The target is an ImmA/IrrE family metallo-endopeptidase from a Peptococcaceae bacterium, possibly a single domain of it: MIQLHWAINRAFEVLEKYDLWDTYVGLRQLRMICDNQDVYYTTFPFRGRIRERYVRTSDDIKVLTVDRRALGDTAMHKHLIAHGLGHHFLHQGNHCHLHTLYLDKQEIEAEQFAAVLLVPPGVLRSEDSWTPKKIALRCRVPTNVAARRFRIMERVGM

The starting binder is a nanobody, numbered sequentially along its chain: QVQLVESGGGLVQAGGSLRLSCAASGRTSRILTIGWFRQAPGKEREFVAAINWYNGKTYYADSVKGRFTISRDNAKNTVYLQMNSLKPEDTAVYYCAALGPYNQDLPPENFSYWGQGTQVTVSS

In silico complex, binder last:
């Protein structure tokens, strides 16, 4: 309820701040946001189920680490950066692994943020029929991100 | 920053049909909903119908349900109001209006952009 609107509204604010409301959001745009926010982007060959990590240290150093396995898949790569930016914009403190119950809520919020950031309202406004598949192809995002964005459009109205 | 231009008004006999168009231009990607309002002489402006440009959800006043149909063509930035089974009570100036992205309520004071209006006259 309030949580859904909060993460989605924050993504709208970011899209407005960076003038991305009507544009394709690619790796270049995501890296520009990282640079402007002083979030250091790096990669690491994670093992197991870790795909990304966002860390904000006590001295305000912000690092977003993306799994190297994703670099060959632009849709996945964009998703991981946008998800990490979700934690940056929505969640104070470190998001290092392992508080599953509380981080499950924050992971949902980061996913909502990412879906909106990667599929801006102006892109959806450009046509009058969308499906998750069409969104995924048009915006080059993973199918699960496109499906979430579609549900947001249906439920929230944009 | 958004302009709305209505067309399609005119004189029609009761039981007849008219189709109104509302063409939007400018920064239209910031529009959530396009709606139609009408105002008869000596009366307050009243809601007729609206459509959400993103998901296509439609809204109708009770007085027009089943007779009027609102639709959109996003490629043309245009919203249509098909008015069938017209009654003399439908006589009014019809206004197209646009609602911005952060307001979901449909009273006239929430709409930020308005057209100049088009006259619809239904004779008995």
């Amino acid at each position: 309820m309030i949580q859904l609107h909060w993460a989605i509204n924050r993504a709208f604010e970011v899209l407005e701040k960076y003038d991305l409301w009507d544009t394709y959001v690619g790796l270049r745009q995501l890296r520009m946001i990282c640079d402007n926010q002083d979030v250091y982007y790096t990669t690491f060959p994670f093992r197991g189920r870790i795909r990304e990590r966002y860390v904000r240290t006590s001295d305000d150093i912000k690092v977003l680490t993306v799994d190297r396995r994703a670099l060959g898949d632009t849709a996945m790569h964009k998703h991981l950066i946008a998800h990490g930016l979700g934690h940056h914009f929505l969640h104070q403190g470190n998001h290092c692994h392992l508080h599953t119950l509380y981080l499950d809520k924050q992971e949902i919020e980061a996913e909502q943020f990412a879906a909106v950031l990667l599929v801006p309202p102006g892109v959806l406004r450009s046509e009058d029929s969308w499906t998750p598949k069409k969104i995924a192809l048009r915006c080059r995002v993973p199918t699960n991100v496109a499906a979430r964005r579609f549900r947001i459009m249906e439920r929230v109205g944009m | 920053q958004v302009q709305l231009v209505e067309s399609g008004g005119g004189l029609v006999q009761a039981g007849g049909s008219l189709r109104l168009s509302c063409a939007a231009s400018g920064r239209t990607s910031r529009i959530l909903t396009i709606g139609w309002f009408r105002q008869a002489p000596g009366k307050e402006r009243e809601f007729v119908a609206a459509i959400n440009w993103y998901n296509g959800k439609t809204y109708y006043a009770d007085s027009v349900k089943g007779r009027f149909t609102i639709s959109r063509d996003n490629a043309k930035n245009t919203v249509y109001l098909q008015m069938n089974s017209l009654k003399p009570e439908d006589t009014a100036v019809y206004y197209c209006a646009a609602l911005g992205p952060y307001n979901q309520d449909l009273p006239p004071e929430n709409f930020s952009y308005w057209g100049q209006g088009t006259q619809v006259t239904v004779s008995s």

Every structure here is a model, and every binding outcome a prediction drawn from such models, not a measurement.

The nanobody sits across several target helices and loops. Its CDR1 meets the target's E16, W21, D22 and R125. CDR2 lies against the P121 to R125 stretch and the C-terminal residues M153 to M158, while CDR3 reaches F12, E16, W21, V156 and M158. Swaps are always in the binder, and each mutant is compared with the working design, the best so far.

What happens with N to Y at position 52, N to F at 55 and P to V at 101?

Result: The calculation disfavors this mutant. It has no reliable pose, so only the old contacts offer clues. Both CDR2 asparagines hydrogen-bond to target backbone, N52 at G157 and N55 at M153 and E154, and bulky rings probably cannot imitate these small amides.

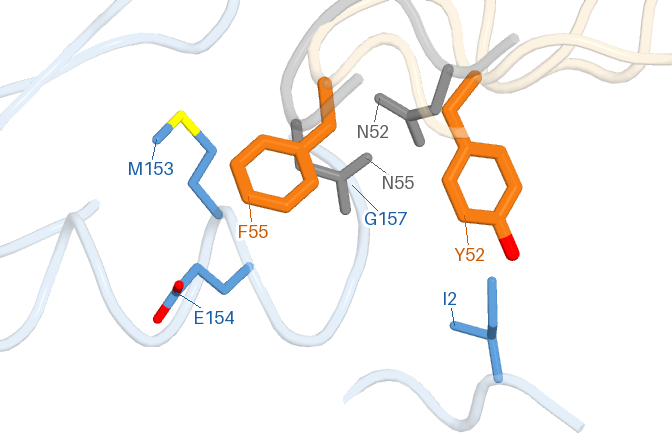
N to Y at 52 and N to F at 55 near target M153, E154 and G157, with old side chains gray, new ones orange and target residues blue. Throughout, dashed lines are the polar contacts of just the one model drawn; only those that persist from model to model count as bonds in the text.

What about T to I at position 28, Y to N at 54 and P to G at 101?

Result: These swaps are predicted to be highly damaging, and placement becomes uncertain. Binder Y54 packs against the target's P121, L124, R125, G157 and M158, a surface asparagine is likely too small to cover. T28's hydroxyl, bonded to R125, also goes, as does P101's ring against W21 and M158.

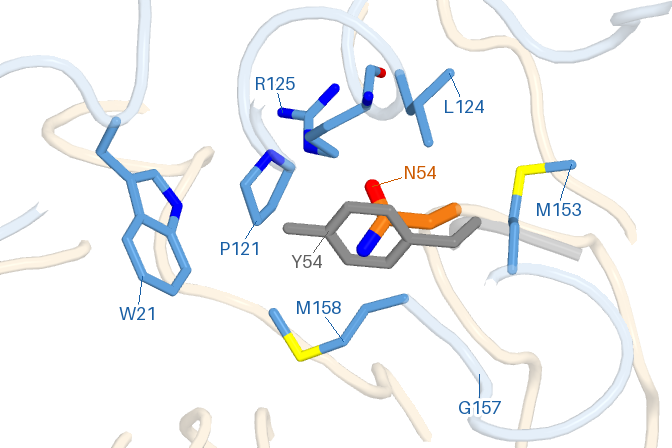
Y to N at 54, overlaid on the earlier pose, near target P121, L124, R125 and M158.

How do R to K at position 27, L to Y at 32 and N to M at 52 fare?

Result: They are predicted to be deleterious, with no dependable pose. Binder R27 has no steady contact to lose, but L32 and N52 both lie against target G157. Tyrosine may crowd that spot, and methionine lacks the amide for N52's hydrogen bond.

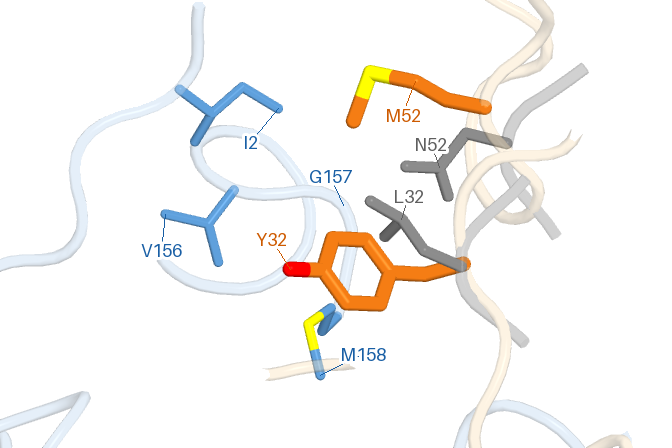
L to Y at 32 and N to M at 52 near target G157 and M158.

What follows from R to Y at position 30, Q to Y at 104 and D to E at 105?

Result: The calculation strongly favors this mutant, which becomes the working design. Binder Y30 trades a salt bridge with target E16 for a hydrogen bond and packing, still touching W21. In CDR3, Y104 gives up a bond to the V156 backbone but packs against H5, N9 and V156 and hydrogen-bonds to N9. E105 reaches M1.

Elsewhere, binder Y54 gains a bond to the P121 backbone. Framework R72 and N74 lose hydrogen bonds, while D73 escapes the like charge of target D128. Broader aromatic packing plausibly helps, though no swap is isolated.

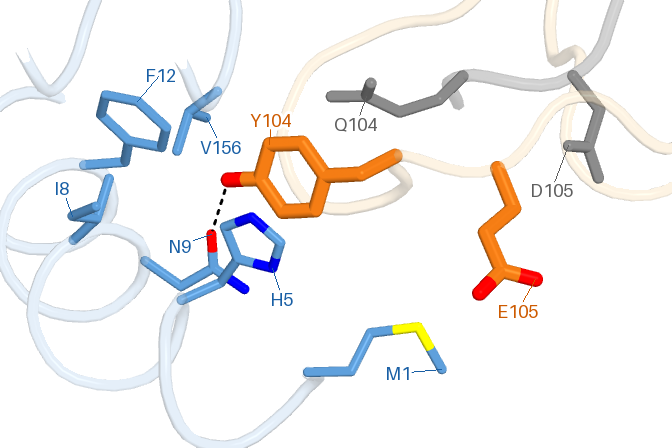
Q to Y at 104 and D to E at 105 near target M1, H5, N9 and V156.

And S to Y at position 29, W to A at 53 and E to I at 105?

Result: A heavily deleterious effect is predicted, and the pose is unresolved. Binder S29 hydrogen-bonds to target W21 and D22 beside R125, where tyrosine may not fit. Alanine removes the ring that W53 lays against R125.

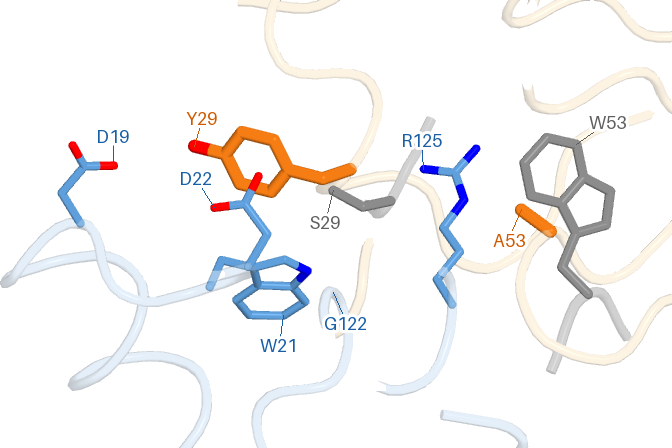
S to Y at 29 and W to A at 53 near target W21, D22 and R125.

What do T to G at position 28, S to D at 29 and Y to F at 54 do?

Result: The calculation strongly disfavors them and settles on no clear pose. Binder T28 only grazes R125 by now, but aspartate at 29 would put a negative charge beside target D22, a likely repulsion. Phenylalanine keeps the ring at 54 without the hydroxyl.

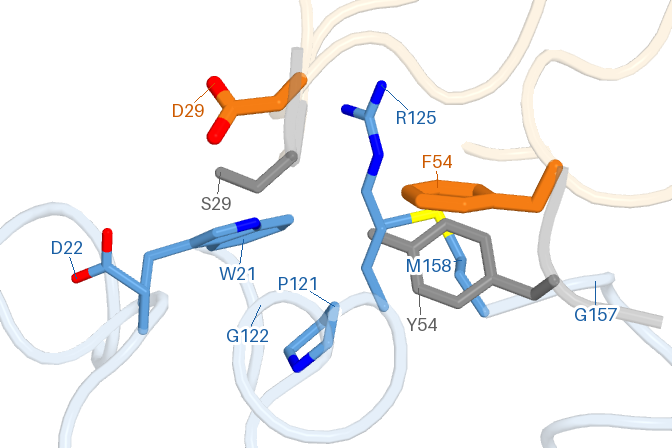
S to D at 29 and Y to F at 54 near target D22, P121 and R125.

How about L to S at position 32, K to I at 57 and P to E at 108?

Result: The combination is predicted to be highly advantageous and is carried into the working design. Binder S32 keeps leucine's contact with target M158 but leaves G157. I57 merely brushes E154, N55 packs against it, and E108 has no steady partner. A smaller residue at 32 may ease the fit, but the contacts do not explain so large a gain.

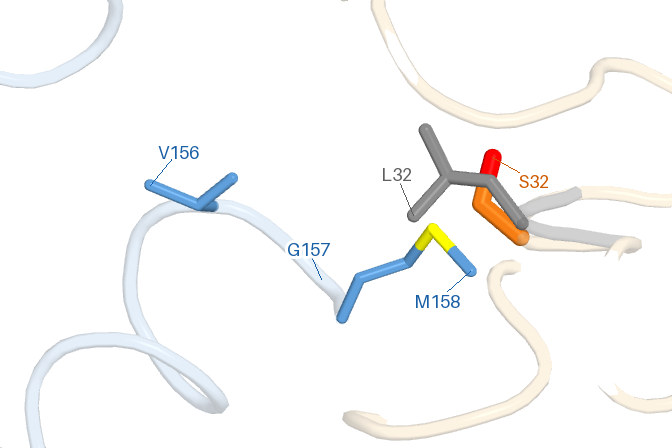
L to S at 32 near target G157 and M158.

What comes of R to V at position 27, S to W at 32 and Y to E at 102?

Result: Severe damage is predicted, without a trustworthy pose. Binder R27 now forms salt bridges with target D19 and D22, which valine cannot. Y102 covers N9, F12, E13 and E16, so glutamate would replace a ring with a charge facing two acids. Tryptophan may also overcrowd position 32.

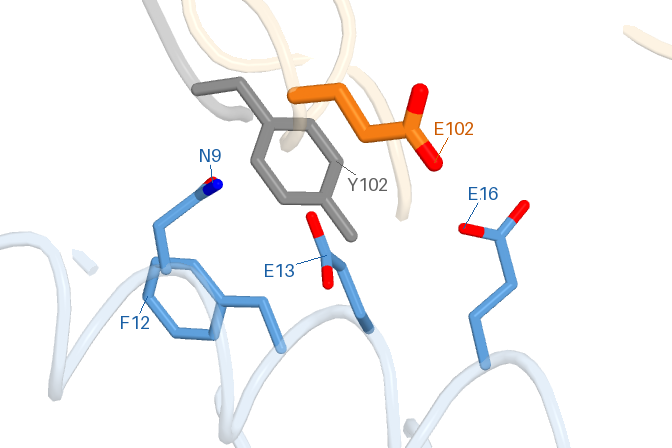
Y to E at 102 near target N9, F12, E13 and E16.

What if the swaps are S to V at position 29, N to K at 52 and W to F at 53?

Result: This mutant is sharply disfavored by the calculation and cannot be placed reliably. Valine has no hydroxyl for target D22, lysine is probably too long to repeat N52's bond to G157, and phenylalanine offers R125 a smaller face.

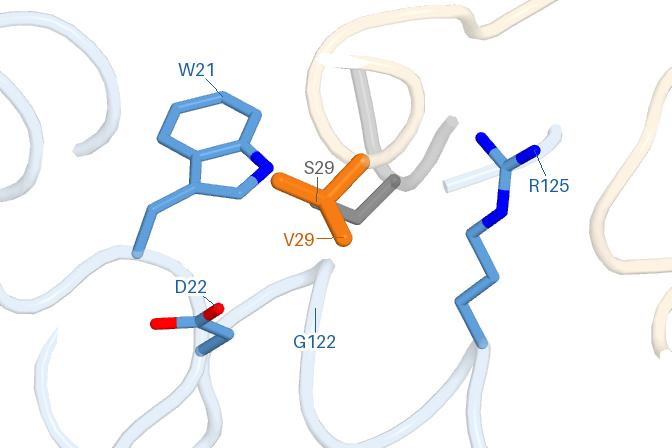
S to V at 29 near target W21, D22 and R125.

How does the binder take S to D at position 32, Y to K at 54 and P to K at 101?

Result: The swaps are predicted to be very deleterious, leaving the pose in doubt. All three original residues touch target M158, with Y54 also on L124 and M153, and P101 on F12 and W21. Charges probably suit this largely nonpolar surface poorly.

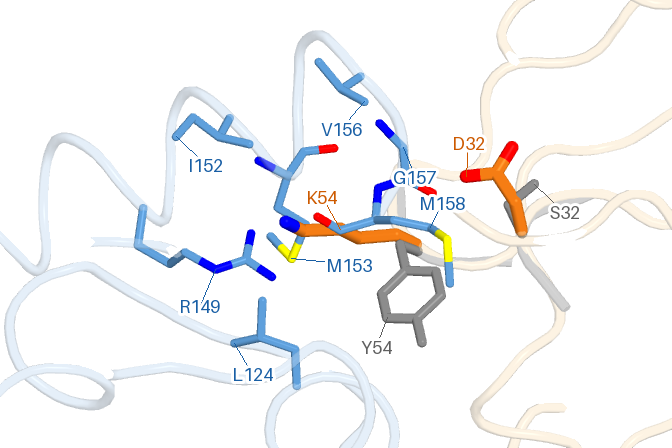
Y to K at 54 and S to D at 32, overlaid on the earlier pose, near target L124, M153 and M158.

What is the effect of Y to F at position 30, Y to L at 54 and Y to I at 102?

Result: The mutant is predicted to be markedly damaging. Binder F30 keeps its packing but loses the hydrogen bond to target E16, and L54 loses P121 entirely. I102 only skims N9, abandoning F12, E13 and E16. With both bonds to E16 gone, nonpolar bulk alone seems insufficient.

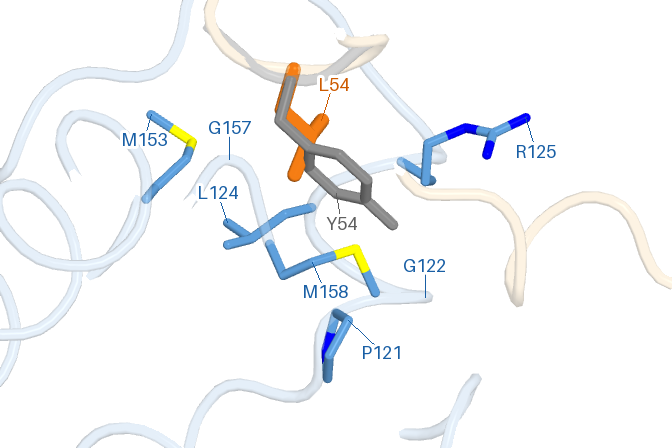
Y to L at 54 near target P121, L124, R125 and M153.

What about Y to F at position 54, I to N at 57 and N to S at 110?

Result: The set is predicted to be neutral, and the working design stays. Binder F54 retains all of tyrosine's packing, losing only the bond to target P121. N57 still just brushes E154, and position 110 has no steady contact. The ring appears to matter more than its hydroxyl, suggesting that the earlier F54 mutant suffered from its CDR1 swaps.

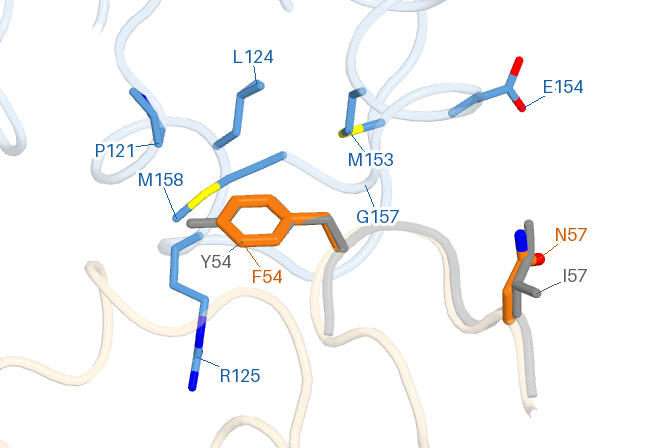
Y to F at 54 and I to N at 57 near target P121, R125 and E154.

Where do I to Q at position 57, P to A at 101 and Y to H at 102 lead?

Result: The calculation disfavors them by a wide margin. Binder A101 keeps target W21 but loses F12 and M158. H102 still bonds to E16, yet loses packing on N9 and E16 and the bond to E13's backbone. Position 57 had little contact to lose, so reduced CDR3 coverage is the likelier cause.

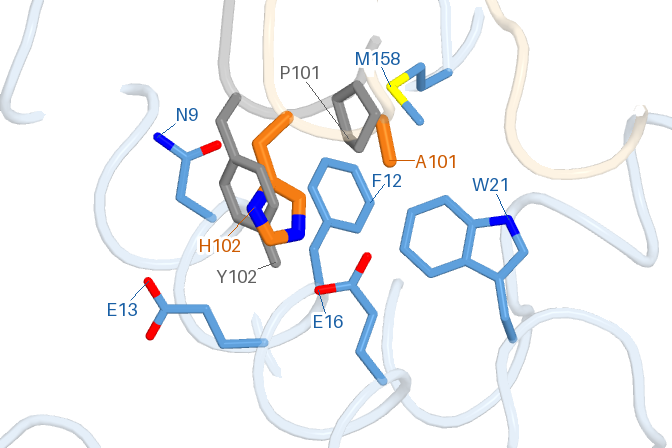
Y to H at 102 and P to A at 101 near target F12, E16, W21 and M158.

And Y to E at position 30, W to D at 53 and Y to H at 104?

Result: Strongly deleterious is the prediction, and no firm pose emerges. Binder E30 would face the like charge of target E16, aspartate removes the ring against R125, and histidine may not span H5, N9 and V156.

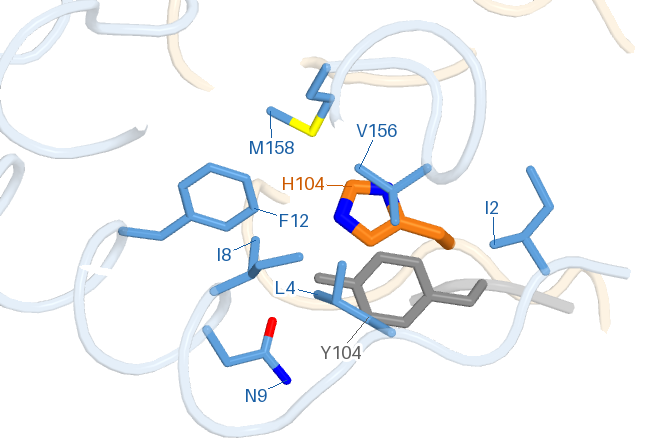
Y to H at 104 near target N9, F12 and V156.

What happens with S to N at position 32, I to K at 57 and Y to R at 104?

Result: These are predicted to be tolerated, with little change, and are not adopted. Binder N32 still touches target M158. R104 loses packing on H5 and N9 but keeps the N9 hydrogen bond and V156 contact, which may suffice. Restoring K57, which has no steady contact, hints that isoleucine contributed little.

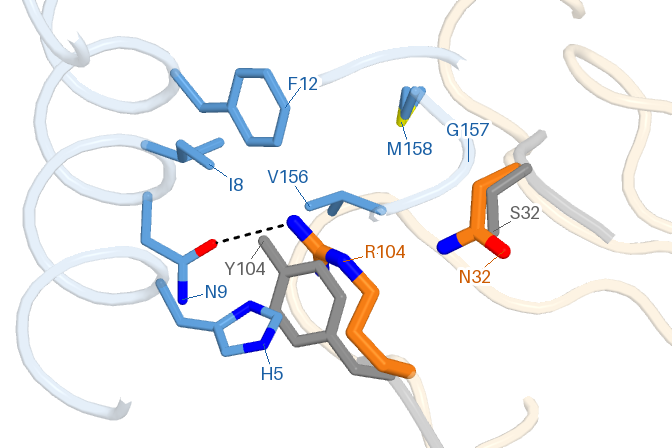
Y to R at 104 and S to N at 32 near target N9, V156 and M158.

The best design overall, strongly favored over the start by the calculation, carries Y30, S32, I57, Y104, E105 and E108: QVQLVESGGGLVQAGGSLRLSCAASGRTSYISTIGWFRQAPGKEREFVAAINWYNGITYYADSVKGRFTISRDNAKNTVYLQMNSLKPEDTAVYYCAALGPYNYELPEENFSYWGQGTQVTVSS

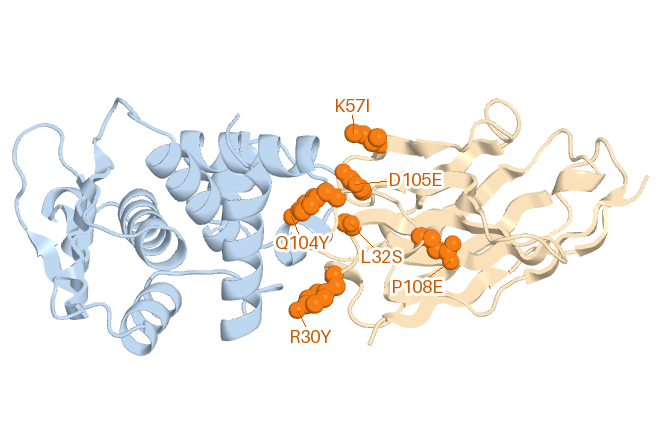
The final complex, target pale blue and binder pale orange, with side chains that differ from the start as orange spheres.

What does this target want from a binder?

Because swaps came in groups, single-position preferences are inferences. The predictions favor aromatic coverage: tyrosine or phenylalanine at binder position 54 over the target's P121 to M158 patch, W53 against R125, and tyrosines at 30 and 102 that both pack and hydrogen-bond to E16. P101 fits among F12, W21 and M158, and tyrosine or arginine at 104 reaches N9 and V156.

They also favor compact, uncharged polar residues at binder positions 29, 32, 52 and 55, and R27 facing the target's D19 and D22. Positions 57 and 110 appear permissive. The patterns to avoid are bulk at those compact positions, acids facing E16 or D22, charges around M158, and smaller residues at 53, 101 or 102.